The target is V-type ATP synthase subunit F from Spirochaetota.

Target sequence: MSNENSSISSSTILSQVAVIGDQDTVVGFKAIGFDTFILEKKEGEDPSIMANKIISILRKSYKIIYITESLYMLAENEIEQYLANKPYPILTIVPSSSSQKNIAFDSMKKLVERALGGSFF

Starting nanobody, numbered sequentially along the chain: QVQLVQSGGGLVQAGGSLRLSCAASVRIDSINFIGWYRQAPGKQRELVADISNDGETDYADSGKGRFTISRDNAKNTVYLQMNRLKPEDTAVYYCHAFSYGDSPIDAWGQGTQVTVSS

Backbone model:
């Protein structure tokens, strides 16, 4: 990954990148310029509804999609079945803000910095 | 709040056709996804088809090639045309509207029964 030779415009790359997560997690990625999809688990809702919402987003033409760990785990089987034998989107799991109290904030910051192309590396 | 009003269900012979309608209380070009789920007795609610605000459509395998989703922005209405209906298509069909971001929408219609007799 070249830090110094970003010949592709940042806005073009970021328009091909999305993040799926809870409100608190996605707000940081929105500030970077990613398309954001806020999905919150609802008490008593059939898990298949959440899975279908996630799959609907995966069908969009993004190249890279970040998804919070909690949402990925809810729909893991459906996601992996959908993605089988597809080159895109490339799905990357990120820690959610709700789990940051138990997981290092440094990992979340590095994912955000990496998404910016490094501070544009 | 977004209201979704459904119509067009009913009883039909196998091989027949039905068109389901879902009218929204807000402009549908501002809703990211509108579509239909269905729920047969004793089964979980499953996606049938949806259409995005940019016109992309998606269909579950069970209805692919037989069902067509479309929208009419002037009437704030989304349609599901169901052709060559089978008894297995018997279910309650629910319209669902979903939007993300700063003004989220997650709304369901009242449900309409579709019954396909042999």
């Amino acid at each position: 990954m070249s830090n110094e030779n970003s010949s592709i415009s940042s806005s073009t790359i970021l328009s091909q990148v999305a993040v799926i997560g809870d409100q608190d997690t996605v707000v940081g990625f929105k500030a970077i310029g990613f398309d954001t999809f806020i999905l919150e688990k609802k008490e008593g809702e059939d898990p298949s509804i959440m899975a279908n919402k996630i799959i609907s987003i995966l069908r969009k033409s993004y190249k890279i999609i970040y998804i919070t760990e909690s949402l990925y785990m809810l729909a893991e089987n459906e996601i992996e079945q959908y993605l089988a034998n597809k080159p895109y989107p490339i799905l990357t799991i990120v820690p959610s803000s709700s789990s940051q109290k138990n997981i290092a904030f440094d990992s979340m910051k590095k994912l955000v910095e990496r998404a910016l192309g490094g501070s544009f590396f | 709040q977004v209201q979704l009003v459904q119509s067009g269900g009913g009883l039909v012979q196998a091989g027949g056709s039905l068109r389901l309608s879902c009218a929204a209380s807000v402009r549908i070009d501002s809703i990211n996804f509108i579509g239909w789920y269905r729920q047969a007795p004793g089964k979980q609610r499953e996606l049938v088809a949806d259409i995005s605000n940019d016109g992309e459509t998606d269909y579950a395998d069970s209805g692919k090639g037989r069902f067509t989703i479309s929208r009419d922005n002037a009437k704030n209405t989304v349609y599901l045309q169901m052709n060559r209906l089978k008894p297995e298509d018997t279910a309650v069909y629910y319209c669902h509207a979903f939007s993300y971001g700063d003004s989220p929408i997650d709304a369901w219609g009242q449900g309409t029964q579709v019954t396909v007799s042999s």

Nothing here has been measured: all structures and effects on binding are computed predictions.

## Step 1: D50L and F98M

The binder's Asp50, in CDR2, becomes leucine, and Phe98, in CDR3, becomes methionine. The starting design has no reliable placement on the target, so neither residue has known partners. Predicted affinity decreases. The variant cannot be placed either, which leaves the result unexplained, and the starting design remains the parent, the best design so far.

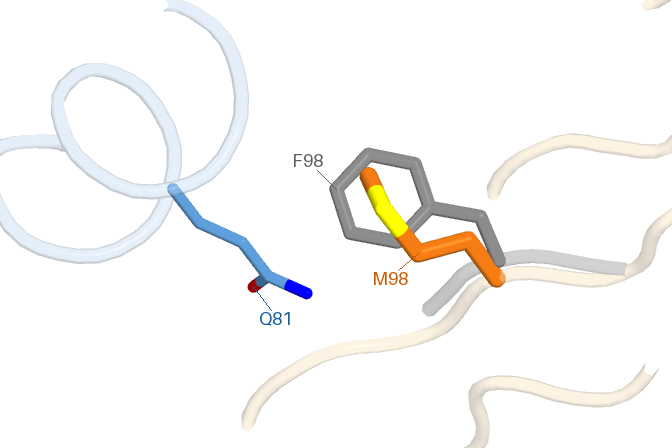
F98M near target Gln81, with the old binder laid onto the new pose; close-ups show the old side chain in gray, the new one in orange and target residues in blue. In every panel, a dashed line is a polar contact in that particular model; a bond that most other predictions lack is treated as absent in the text.

## Step 2: D50Y

The binder's Asp50, still without assignable contacts, changes alone to a bulky, neutral tyrosine. This variant is expected to be a weaker binder and is dropped. Its position on the target is also uncertain, so contacts offer no explanation.

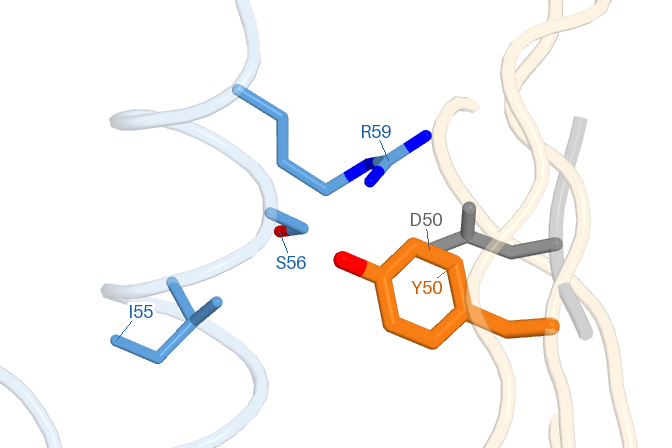
D50Y beside target Ile55, Ser56 and Arg59.

## Step 3: F33V

In the binder's CDR1, Phe33, whose partners are unknown, shrinks to valine. The modelled interface improves, and F33V is carried forward. The binder now takes a defined position, with Val33 just grazing Ser56 on a target helix. Since valine makes so little contact, the benefit may come from removing a ring that obstructs close approach.

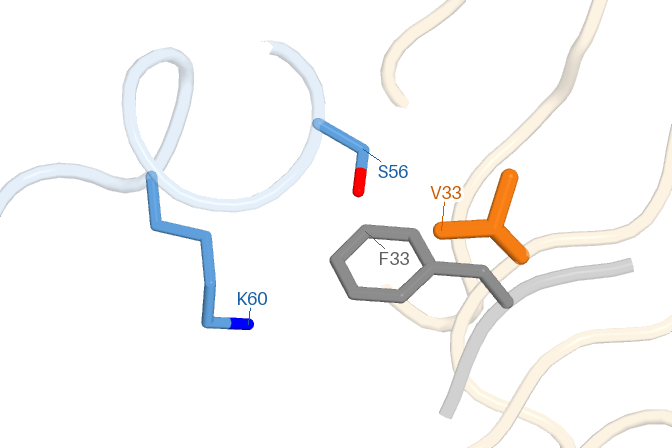
F33V with target Ser56 and Lys60.

## Step 4: D50L and D102S

Two binder aspartates give way to neutral residues. In the parent, Asp50 forms a salt bridge with target Arg59, and Asp102, in CDR3, forms one with target Lys30. Predicted affinity decreases sharply, and the parent stays. The variant has no dependable placement, plausibly because neither leucine nor serine can pair with a positive charge, though the two effects cannot be separated.

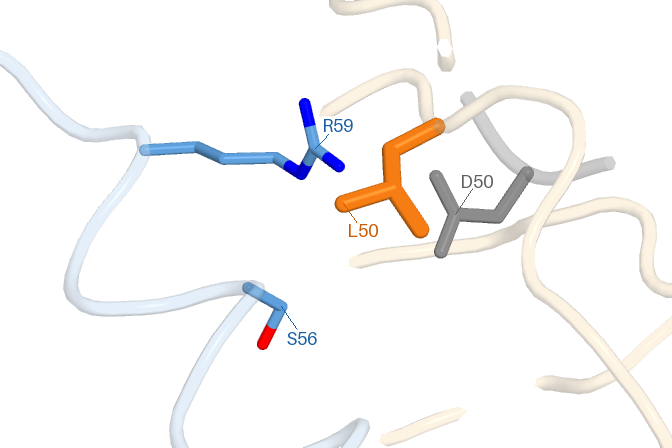
D50L next to target Ser56 and Arg59.

## Step 5: D58P and Y100N

Proline replaces the binder's Asp58, a CDR2 residue that lies against target Arg59 and pairs with its charge. Asparagine replaces Tyr100, a CDR3 residue resting on target Phe37 and Ile57. The pair is predicted to be harmful and is discarded. No clear binding arrangement emerges. A small amide is probably a poor substitute for a ring on this hydrophobic patch, and proline may also distort the backbone.

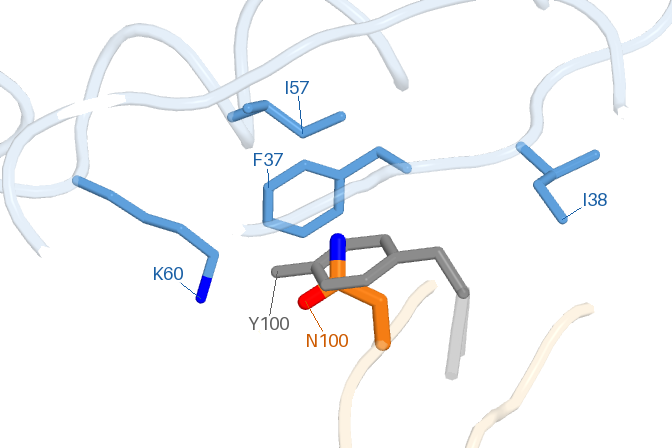
Y100N among target Phe37, Ile38, Ile57 and Lys60.

## Step 6: D58N and F98P

Here the binder's Asp58, partner of target Arg59, becomes asparagine, while Phe98, which leans on target Leu39 and Lys53, becomes proline. The modelled interface deteriorates badly, so the parent is unchanged. The variant cannot be positioned with confidence. Giving up a charge pair and an aromatic contact together may be too much for this parent, but neither swap can be blamed individually.

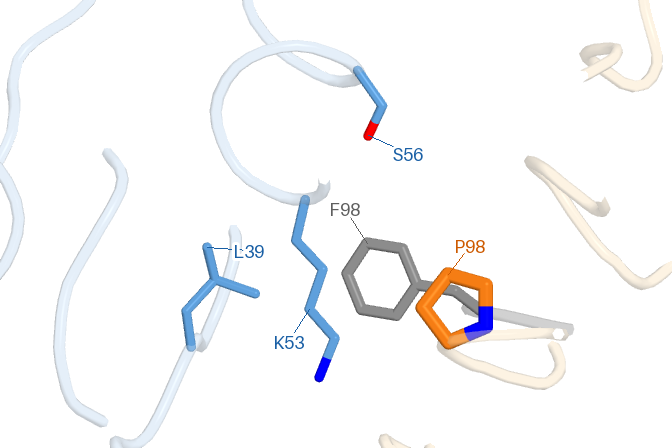
F98P with target Leu39, Lys53 and Ser56, the variant laid onto the parent's pose.

## Step 7: D50R and Y100F

One swap reverses the charge of the binder's Asp50, which pairs with target Arg59. The other removes the hydroxyl from Tyr100, which sits against target Phe37 and Ile57. The result is expected to be a much weaker binder and is set aside. It has no settled placement. Repulsion between the new arginine and target Arg59 is a likely cause, and the missing hydroxyl may contribute.

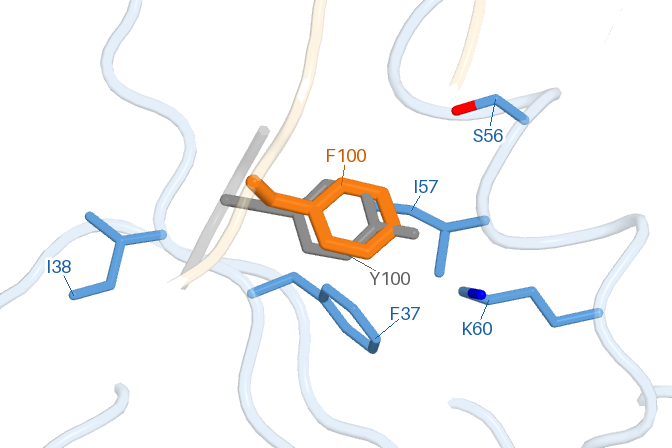
Y100F with target Phe37, Ile38, Ser56, Ile57 and Lys60.

## Step 8: E56D and D58G

Both swaps fall in the binder's CDR2. Glu56, only in marginal contact with target Arg59, is shortened to aspartate, and Asp58, salt-bridged to that arginine, loses its side chain. Predicted affinity increases greatly, making this the new parent.

Asp56 now forms a salt bridge with target Arg59, while Gly58 hardly reaches it. Elsewhere, binder Asp54 gains a salt bridge with target Lys60, and binder Phe98 comes away from target Leu39. The negative charge facing the arginine has in effect moved along the loop. That shift, perhaps aided by glycine's flexibility, may seat CDR2 better on the helix.

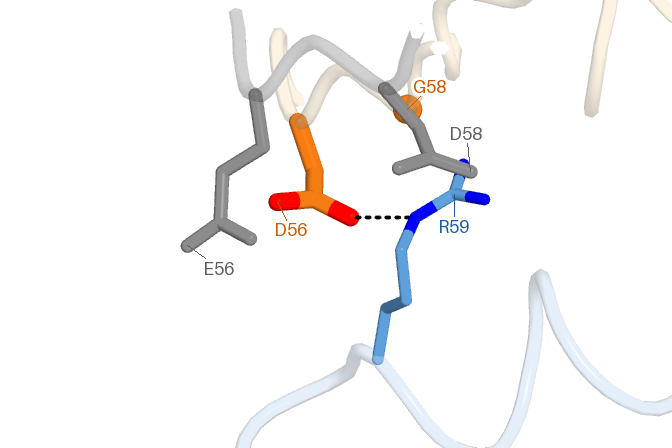
D58G and E56D around target Arg59.

## Step 9: S52L and F98P

The binder's Ser52, in CDR2, has no consistent target contact and becomes leucine. Phe98, lying against target Lys53, becomes proline. The modelled interface improves markedly, and both swaps pass into the parent.

Leu52 lies across target Arg59 and Lys60, whose long hydrocarbon stems can suit a nonpolar neighbour, and Pro98 keeps the contact with target Lys53. Binder Val33 settles onto target Ser56, binder Asn53 hydrogen-bonds to target Lys60, and the backbone of binder Tyr100 bonds to that of target Ile38, in a strand. The salt bridges from binder Asp54 to target Lys60 and from binder Asp106 to target Lys42 disappear.

A closer fit probably outweighs those losses. F98P also appears in step 6, with a different companion and parent, so a paired result says little about either swap alone.

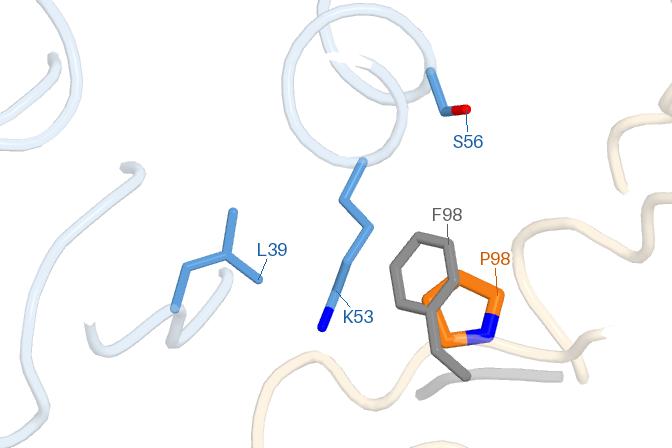
F98P beside target Leu39, Lys53 and Ser56.

## Step 10: Y100F and G101L

The binder's Tyr100 now nestles among target Phe37, Leu39, Lys53 and Ile57, with hydrogen bonds to the backbones of target Ile38 and Lys53. It becomes phenylalanine, and its neighbour Gly101, which skims target Ile38, becomes leucine. These swaps are predicted to be very harmful and are not kept.

Phe100 retains only target Phe37 and Ile57, without the hydrogen bonds, and Leu101 finds no lasting partner. Binder Leu52 gains contact with target Ser56 and binder Asp106 regains target Lys42, but this does not compensate. The hydroxyl may anchor the ring, and glycine may allow a loop shape that leucine resists.

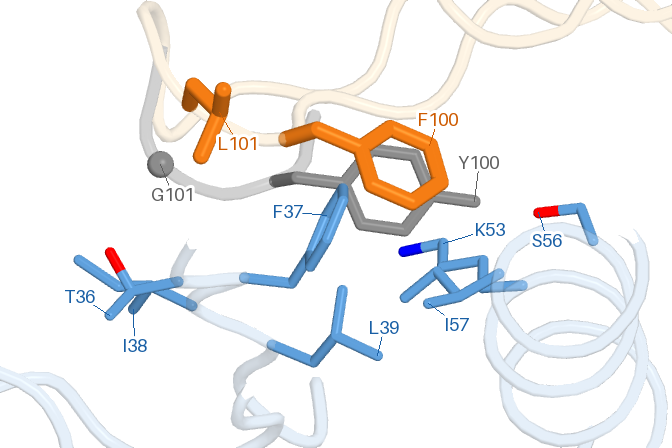
Y100F and G101L with target Thr36 to Leu39, Lys53, Ser56 and Ile57.

## Step 11: I28V and N53D

Valine replaces the binder's Ile28, a CDR1 residue with no regular target contact, and aspartate replaces Asn53, the CDR2 residue hydrogen-bonded to target Lys60. Predicted affinity is essentially unchanged, and the parent is retained. Val28 remains unengaged, while Asp53 makes a salt bridge with the same lysine. The added attraction may be offset by the cost of stripping water from a charged group.

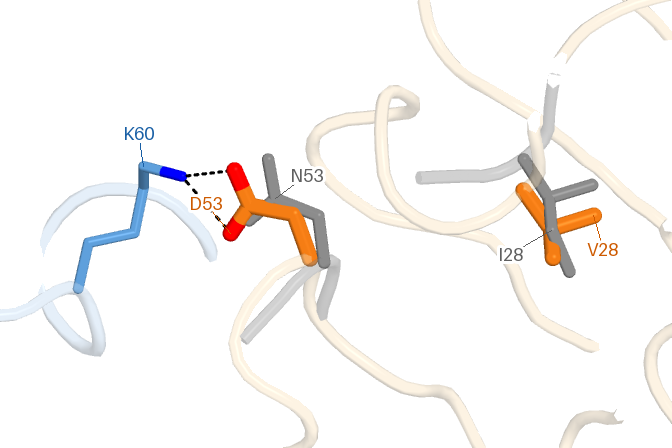
N53D and I28V, with target Lys60.

## Step 12: L52F and D56E

Two binder side chains grow: Leu52, which covers target Arg59 and Lys60, becomes phenylalanine, and Asp56, paired with target Arg59, becomes glutamate. A far weaker binder is expected, so the parent stands. The variant loses its defined placement. Both swaps preserve chemical character, which suggests that size and reach matter at one or both positions.

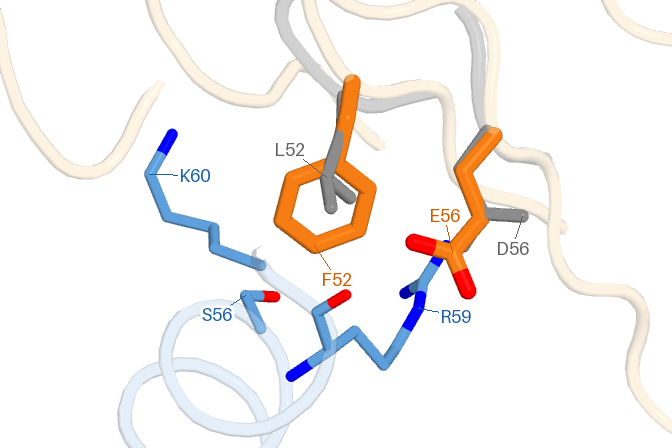
L52F and D56E with target Ser56, Arg59 and Lys60, the variant laid onto the parent's pose.

## Step 13: N53I and I105L

The binder's Asn53, hydrogen-bonded to target Lys60, becomes isoleucine. In CDR3, Ile105, which only brushes target Lys42, becomes leucine. Predicted affinity decreases steeply, and neither swap is adopted. There is no trustworthy complex to inspect. Isoleucine's side chain cannot accept a hydrogen bond from lysine, a plausible cause, although I105L may share responsibility.

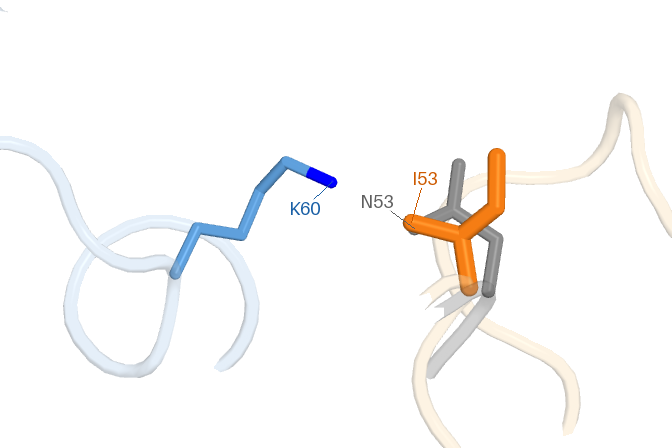
N53I near target Lys60, with the variant superimposed on the parent's pose.

## Step 14: T57I and D106S

Thr57, in the binder's CDR2, lightly touches target Arg59 and changes to isoleucine. Asp106, in CDR3, changes to serine; in the parent it pairs with target Lys53 but also sits near the like charge of target Glu45. The modelled interface deteriorates severely, and the variant is dropped. Its placement is uncertain. Losing the salt bridge may cost more than relieving the repulsion gains, but the effect of T57I is not isolated.

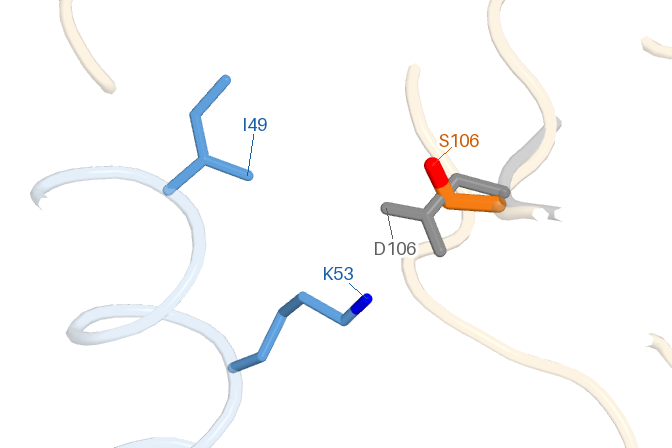
D106S with target Ile49 and Lys53, the variant laid onto the parent's pose.

## Step 15: I28V

The binder's Ile28, which has no stable partner on the target, is trimmed to valine on its own. The swap is predicted to be harmless but brings no clear gain, so the parent stays. Val28 makes no persistent contact either, as fits a position outside the interface.

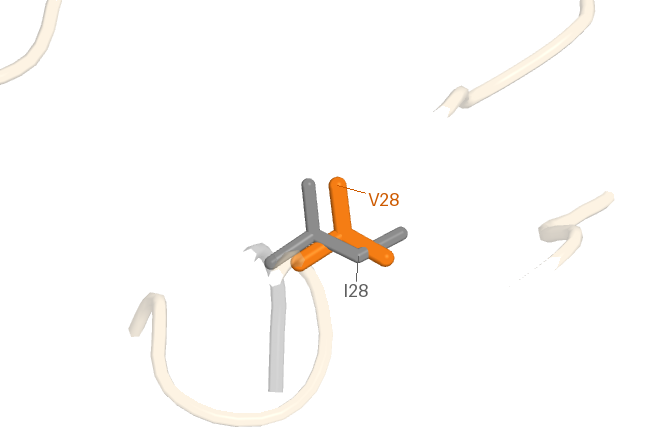
I28V, with no target residue close enough to be drawn.

## Step 16: D56L and Y100N

Leucine replaces the binder's Asp56, a salt-bridge partner of target Arg59. Asparagine replaces Tyr100, which contacts target Phe37, Leu39, Lys53 and Ile57 and hydrogen-bonds to the target backbone. Predicted affinity decreases heavily, and the parent is kept. The variant cannot be reliably placed, probably because it gives up a charge pair in CDR2 and aromatic packing in CDR3 at once.

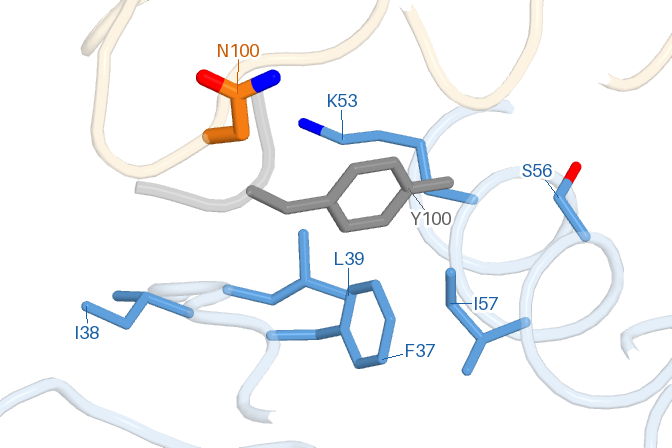
Y100N with target Phe37, Ile38, Leu39, Lys53, Ser56 and Ile57, the variant overlaid on the parent's pose.

## What the predictions favor

The best design is the one from step 9. It carries F33V, S52L, E56D, D58G and F98P, has a confidently modelled interface, and is expected to be a much stronger binder than the start.

Final sequence: QVQLVQSGGGLVQAGGSLRLSCAASVRIDSINVIGWYRQAPGKQRELVADILNDGDTGYADSGKGRFTISRDNAKNTVYLQMNRLKPEDTAVYYCHAPSYGDSPIDAWGQGTQVTVSS

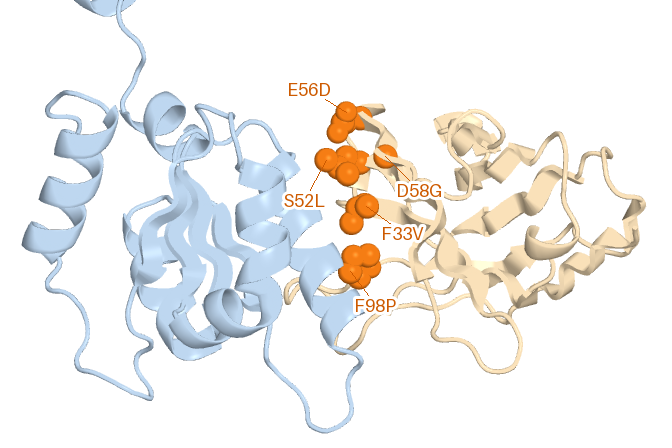
The whole final complex, with the target in pale blue, the binder in pale orange and side chains that differ from the start as orange spheres.

The modelled site is a target helix, from Ser48 to Arg59, with the adjoining Lys60 and the strand from Thr36 to Leu39. The predictions favor short acidic side chains facing its positive charges: binder Asp50 and Asp56 for target Arg59, and binder Asp106 for target Lys53. Target Lys60 takes hydrogen-bond acceptors, binder Asn32 and Asn53, with aspartate about as good at position 53.

Between strand and helix, they favor tyrosine at binder position 100, offering both a ring and a hydroxyl, with glycine beside it. Along the helix, the favored design uses compact nonpolar residues: Val33, Leu52 and Pro98. The binder's framework also takes part, though no swap tests it: Tyr37 and Trp108 meet target Ile49, and Tyr37 and Leu47 meet target Asn52.

The predictions disfavor phenylalanine at binder positions 33 and 52, removal of the acids at 50, 56 and 106, a hydrophobic residue at 53, and replacement of Tyr100. Most of these cautions come from paired swaps, so they are inferences about the individual positions.